Q: The target is an ABM domain-containing protein from Chloroflexota.

Target sequence: MRNYINLQIISWSLIIIKVRVNVLIVQRTYTPKPGKGGLTTLLKMVNESTIAIGLPEVKVYRKFLGPHGTVITIQEWNSIEDYNNSRDTVRQTKEITSIFEKIYPLLDNTHVTEILESA

Starting minibinder: QTFEAGMGQDLSAAKLYMLLQEAAEELKAAGKPPSDAEIRASVKKVRQKHKEYLKAKGLAPSQETEEELVAGLRGMLEQ

A model of the two together, with the target as the first chain:
């Protein structure tokens, strides 16, 4: 990163970063109780509040051919440290926590969190 | 609270990943490929540290098997 800044005329928009990218995918799987709706809408609201506090967007997907009603969210993080440090911020953000208070009664259990790394 | 249980899942996963990362770096620092026995010993230490973290945080025990953690550690060692 620092090696891309030199004594010549520099355009910050063209900084080329030599970084070993360990992008992490935090995948969350939400399984609603039978007959319970509204999960997708609530999780999109989580995304809006998440980006409002400067955290990575939460992409919301419904499984097409998987267990019915299951919703998957995908969030990309630059490092596990960034993800881990964000947990207190999320816990302290009432707009987010209040939405989850509406989400969890729709579920049989908590969501399942999986961390995916590049191979 | 239900939210705390879900946050617990996130914290548990993050800590486990970080502990495995740390174990991988320690094994790499030895300067030679670790044996299967060394990998499994490191996994047992990771499991114990993770269990202690979860207890200290009042979080539910995690359910990853030893073999899943061995596979994860081997994957990190290949990076």
């Amino acid at each position: 990163m620092r090696n891309y800044i030199n004594l010549q005329i520099i355009s910050w928009s063209l900084i080329i970063i030599k970084v070993r990218v360990n992008v992490l995918i935090v995948q969350r799987t939400y399984t609603p109780k039978p007959g319970k709706g509204g999960l997708t809408t609530l999780l999109k609201m989580v995304n809006e509040s998440t980006i409002a506090i400067g955290l990575p967007e939460v992409k919301v997907y419904r499984k097409f051919l998987g267990p019915h009603g299951t919703v998957i969210t995908i969030q990309e993080w630059n490092s596990i440290e960034d993800y881990n440090n964000s947990r207190d911020t999320v816990r302290q953000t009432k707009e987010i926590t209040s939405i989850f208070e509406k989400i969890y009664p729709l579920l049989d259990n908590t969501h399942v969190t999986e961390i995916l790394e590049s191979a | 609270q239900t939210f705390e249980a879900g946050m617990g899942q996130d914290l548990s996963a993050a800590k486990l990943y970080m502990l495995l990362q740390e174990a991988a770096e320690e094994l790499k620092a030895a300067g030679k490929p670790p044996s299967d026995a060394e990998i499994r010993a490191s996994v047992k230490k990771v499991r114990q540290k993770h269990k202690e973290y979860l207890k200290a945080k009042g979080l539910a025990p995690s359910q990853e098997t030893e073999e899943e953690l061995v596979a994860g550690l081997r994957g990190m060692l290949e990076q």

A: All structures and binding effects here are model predictions, and experiments might show something different.

Q: What happens with D10L and Y17M together, in the binder's first helix?

A: The pair is predicted to impair binding, so the starting design remains the parent, the best design so far. Binder D10 forms salt bridges with target R28 and R87 and hydrogen bonds with H111 and T113. Binder Y17 rests against target L24, I80 and I115 and hydrogen-bonds to E117. Neither replacement can reproduce those polar bonds, but the variant has no reliable placement, and the two effects cannot be separated.

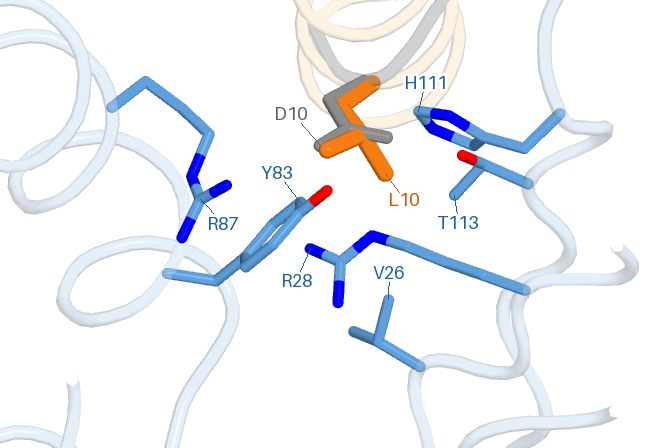
D10L overlaid on the parent's pose, with the old side chain gray, the new one orange, and target residues including R28, R87 and H111 blue. Each close-up shows one of several predicted models, with close polar atoms joined by dashes; the description keeps to bonds found in a majority of the models.

Q: What about Q9E, in the same helix?

A: The modelled interaction gets much stronger, and this variant becomes the parent. Glutamate keeps glutamine's contacts with target V112 and T113, including a hydrogen bond to the T113 backbone, and adds packing against H111. Binder M7 also gains contact with target R91. No salt bridge appears, so a better fit along this target strand may be the reason.

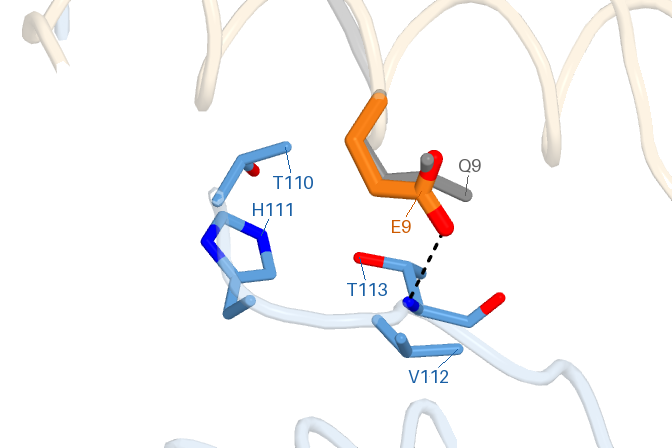
Q9E beside target T110, H111, V112 and T113.

Q: How does M76R fare, in the third helix?

A: It is disfavored by the calculation and dropped. Methionine only grazes target E117, whereas arginine lies against it and forms a salt bridge. Meanwhile, binder Q79 loses its hydrogen bond to E117. In this parent, the new charge pair may not repay what it displaces.

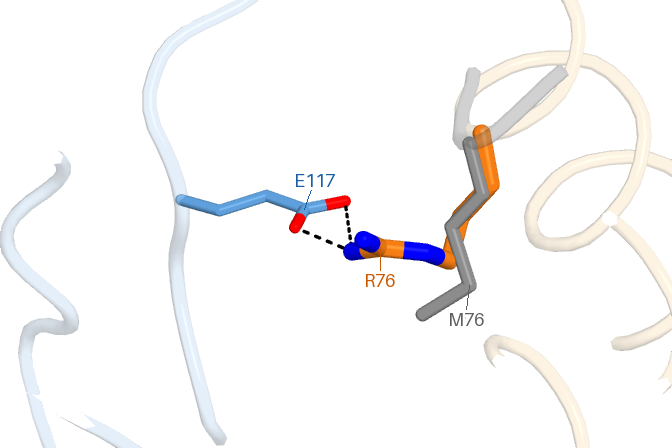
M76R beside target E117.

Q: And M7I with E9N, both in the first helix?

A: Together they are predicted to diminish binding, so the parent stays. Binder position 7 loosens against target R87, V90 and R91, although binder A14 gains contact with target I80. Asparagine only brushes target T110 and H111 and loses the T113 backbone bond. It may be too short for that strand, though this variant does not isolate its effect.

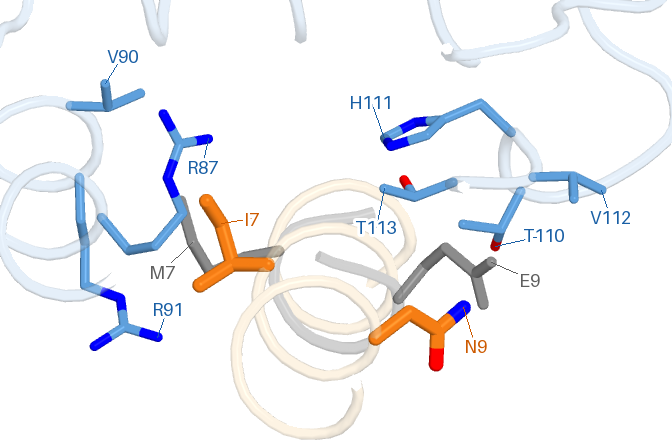
M7I and E9N with target R87, V90, R91 and T110 through T113.

Q: What does A14V do?

A: The modelled interaction gets much weaker, and alanine stays. In the parent, this first-helix residue sits against Y83 and N84 on a target helix. The variant cannot be placed with confidence, but a plausible inference is that branched valine needs more room than the two helices leave.

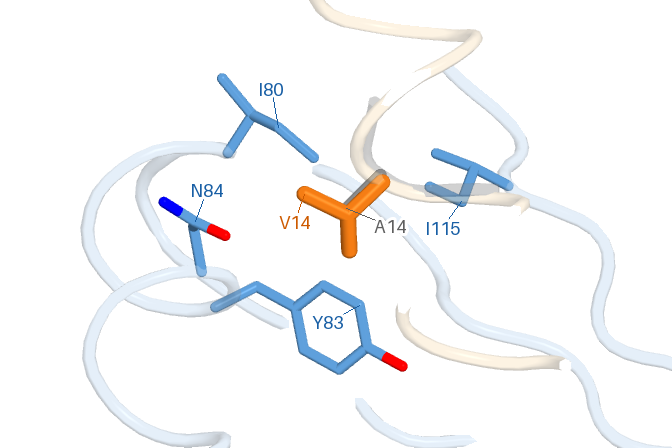
A14V among target I80, Y83, N84 and I115.

Q: What about Y17M by itself?

A: It is predicted to impair binding severely and is not kept. No dependable bound arrangement emerges. Tyrosine offers a broad ring to target L24, I80 and I115 and a hydroxyl to E117. Methionine has neither, suggesting that hydrophobic character alone is insufficient here.

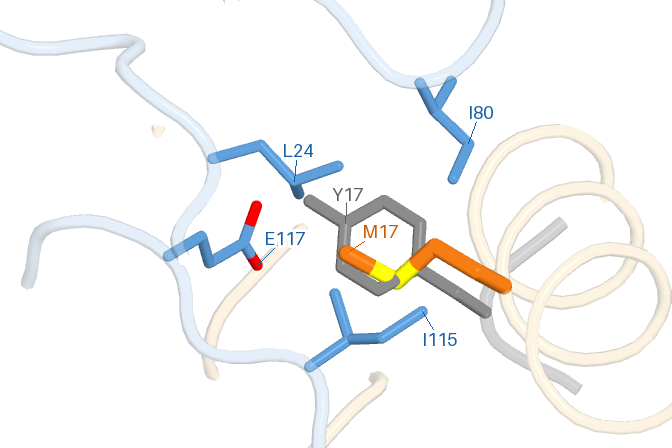
Y17M with target L24, I80, I115 and E117.

Q: How do T2R and L11Q do together?

A: The calculation strongly disfavors them, leaving the parent unchanged. Binder T2, in the opening loop, skims target Y104, while L11, in the first helix, leans on target R87. Losing leucine's nonpolar surface or adding a long, charged side chain could each be costly, but the variant's placement is too uncertain to say.

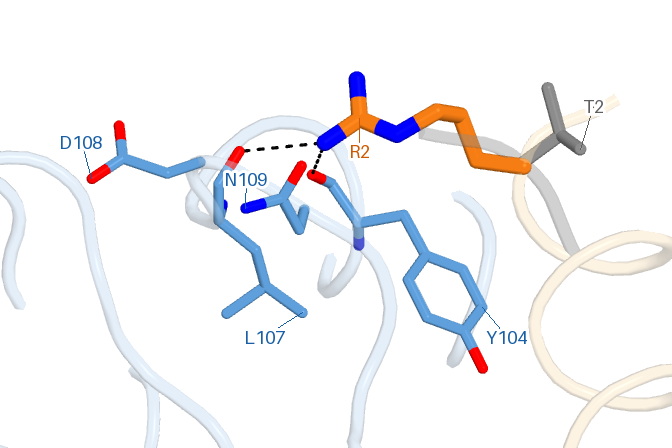
T2R near target Y104, L107, D108 and N109.

Q: And E9H with Y17V?

A: These are predicted to diminish binding sharply, and neither is retained. They remove the glutamate that fits target H111 through T113 and the ring that covers target L24, I80 and I115. There is no trustworthy pose to inspect. The result agrees with Y17M, though histidine may contribute too.

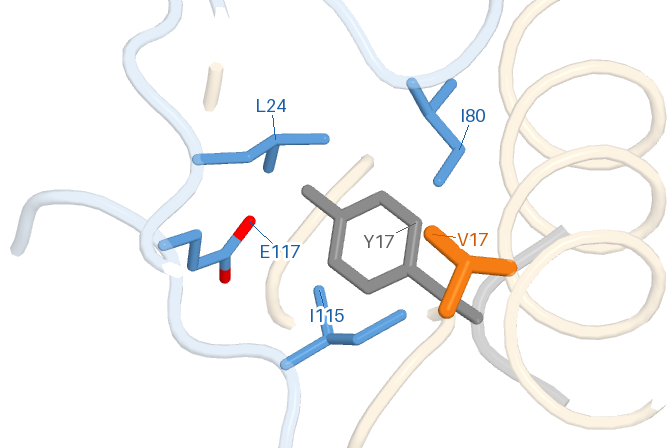
Y17V with target L24, I80, I115 and E117.

Q: What comes of E9Q with the loop swap A60P?

A: The modelled interaction gets weaker, so the parent stands. Glutamine still touches target T113 but gives up the backbone bond and the packing against H111 and V112. Binder Q79 also loses its bond to target E117. Binder position 60 has no lasting target contact either way, making E9Q the likelier cause, although proline could alter the loop.

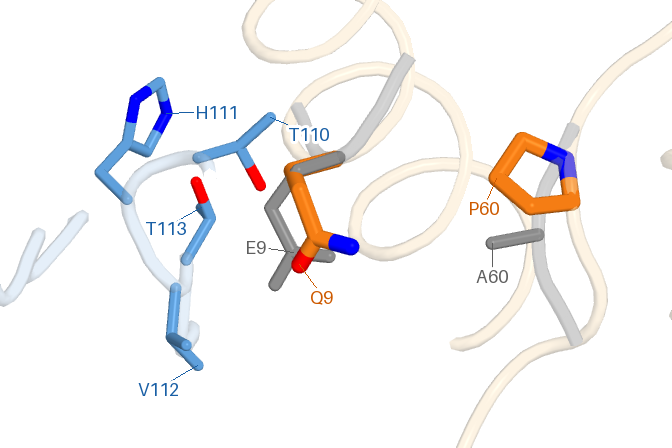
E9Q and A60P, with target T110 through T113.

Q: What about M7I alone?

A: It is predicted to improve binding and joins the parent. Methionine contacts target R87, V90 and R91, while isoleucine keeps only R87, and binder A14 gains target I80. Perhaps the more compact side chain lets the helix settle better. This also points to E9N as the liability in the earlier pairing.

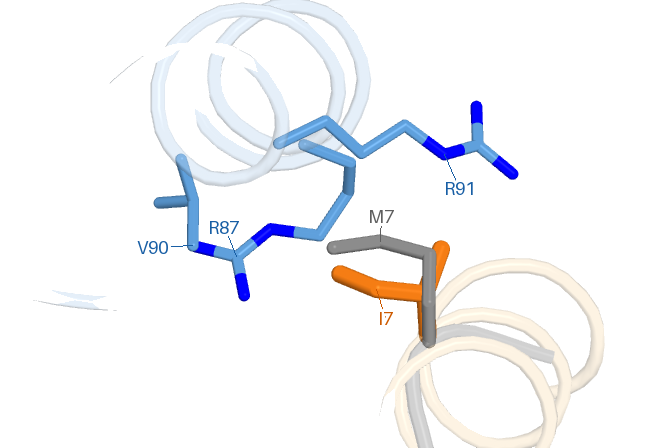
M7I beside target R87, V90 and R91.

Q: How about E4R and D10F, in the first helix?

A: The pair is heavily disfavored by the calculation and discarded. Binder E4 forms a salt bridge with target R91, while binder D10 pairs with target R28 and R87 and hydrogen-bonds to Y83, H111 and T113. The variant has no reliable pose, but replacing two acids with a positive charge and a bulky ring probably suits this arginine-rich surface poorly.

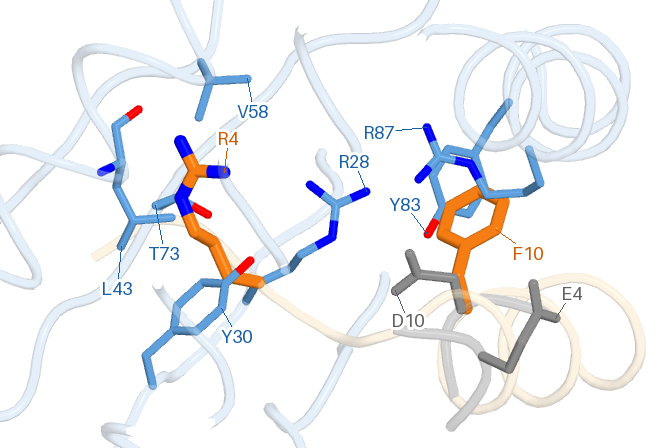
D10F and E4R overlaid on the parent's pose, with target residues including R28, Y83 and R87.

Q: What happens with Q21R in the first helix and Q63K in a loop?

A: They are predicted to boost binding, and both carry forward. Binder Q21 lightly touches target I80 and E81, whereas R21 has no consistent contact in this model. Binder K63 newly grazes target V112. Elsewhere, binder Y17 gains packing against target E117, and binder A13 loses target I115. These contacts do not clearly explain the gain or single out either swap.

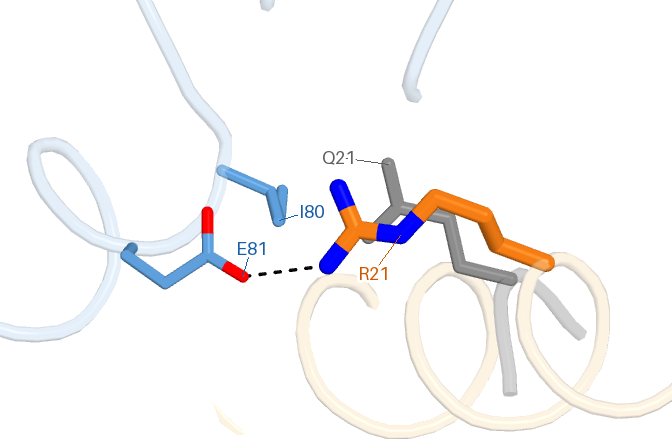
Q21R near target I80 and E81.

Q: And A30L with S42A?

A: Predicted binding is essentially unchanged, so neither is adopted. These positions, in the binder's first and second helices respectively, make no regular contact with the target before or after, which fits the neutral result.

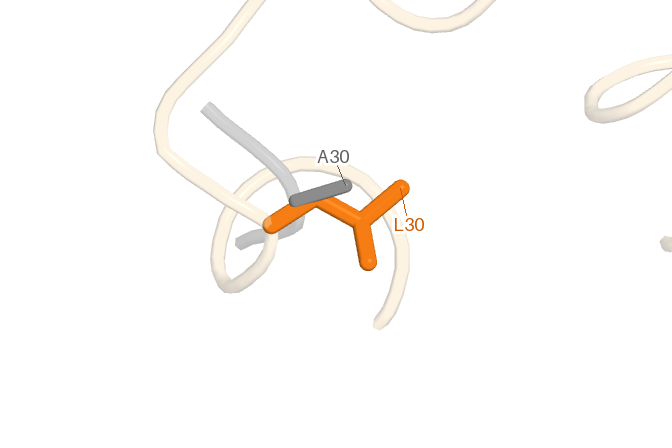
A30L, with no target residue close enough to draw.

Q: What about the loop swap E64N combined with M76R?

A: This variant is favored by the calculation and becomes the parent. Binder position 64 has no stable target contact in either form. Binder R76 again turns a glancing contact with target E117 into a salt bridge, and binder Q79 again loses its bond there. That trade also accompanies the earlier unfavorable result, so the difference may lie in E64N or in the swaps adopted since.

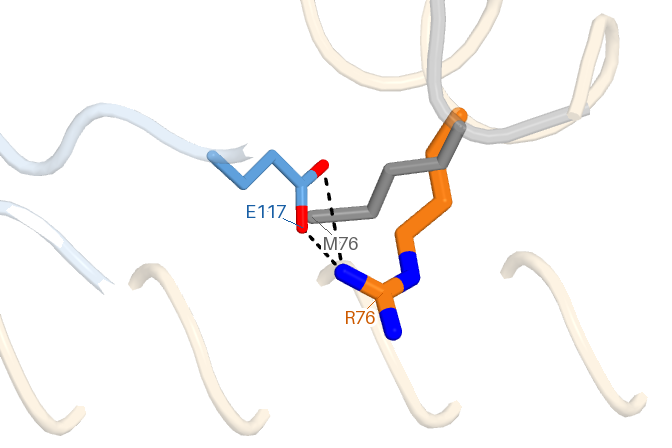
M76R and target E117.

Q: How does T2S with E9Q fare?

A: The pair is predicted to impair binding and is set aside. Serine, like threonine, only skims target Y104, adding a light touch on T110. Glutamine once more loses target H111, V112 and the T113 backbone bond. That recurring pattern suggests position 9 is responsible.

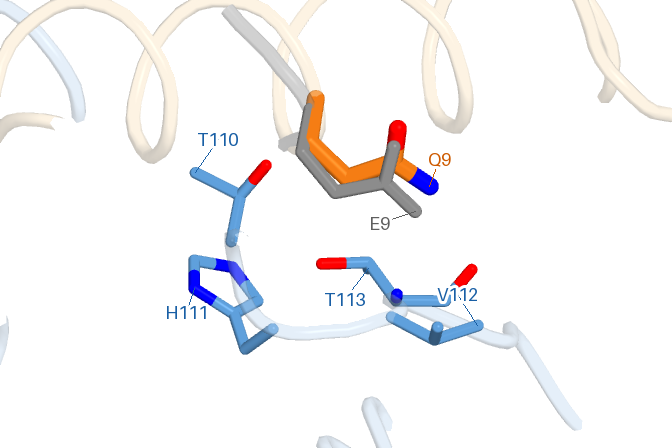
E9Q beside target T110, H111, V112 and T113.

Q: What does K57E do, in the second helix?

A: The modelled interaction stays about the same, and the parent keeps lysine. Neither side chain steadily engages the target, which probably explains why reversing the charge matters so little.

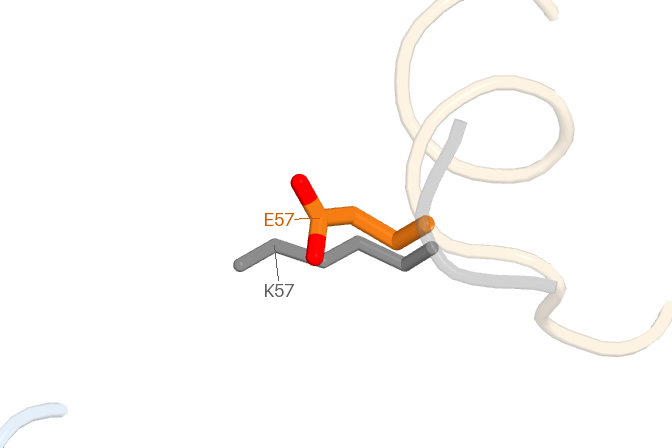
K57E, with no target residue near enough to show.

Q: And R21E?

A: The modelled interaction gets weaker, so arginine stays. In the current parent's model, binder R21 does form a salt bridge with target E81. Glutamate instead puts a negative charge beside that acid, probably exchanging attraction for repulsion.

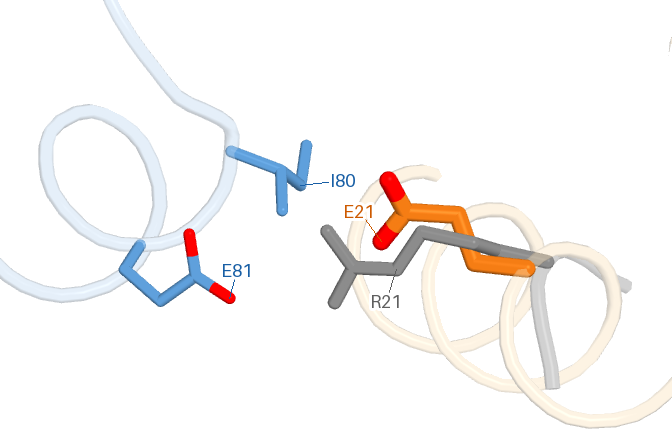
R21E near target I80 and E81.

Q: Which design is best overall?

A: The one carrying M7I, Q9E, Q21R, Q63K, E64N and M76R. It is predicted to bind far better than the starting design, and its interface is modelled with confidence.

Final sequence: QTFEAGIGEDLSAAKLYMLLREAAEELKAAGKPPSDAEIRASVKKVRQKHKEYLKAKGLAPSKNTEEELVAGLRGRLEQ

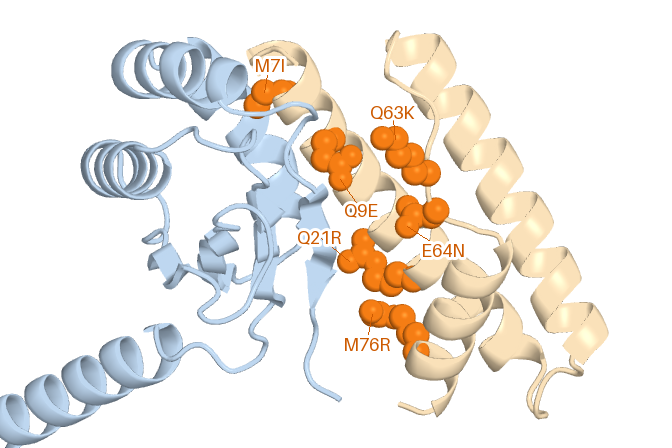
The final complex, with the target pale blue, the binder pale orange, and side chains that differ from the start as orange spheres.

Q: What does this target want from a binder?

A: The predictions favor an interface carried mainly by the binder's first helix, with acids near its beginning. Binder E4 pairs with target R91, and binder D10 with target R28 and R87 amid several hydrogen bonds, though neither is changed alone. At binder position 9, glutamate is favored over glutamine and apparently asparagine, fitting along target H111 through T113.

Nonpolar contacts surround those acids. Binder F3 lies against target V90, F100 and Y104, binder L11 against target R87, and binder M18 against target I80, although no variant isolates their roles. Single swaps favor isoleucine over methionine at binder position 7, a small alanine at 14, and tyrosine at 17, where it covers target L24, I80 and I115 and bonds to E117.

The predictions also favor arginine over glutamate at binder position 21, facing target E81. Binder R76 pairs with target E117 but is favored only in combination with other swaps. The calculations argue against crowding binder position 14, removing the ring at 17, stripping the acids that face the target's arginines, or placing an acid beside target E81.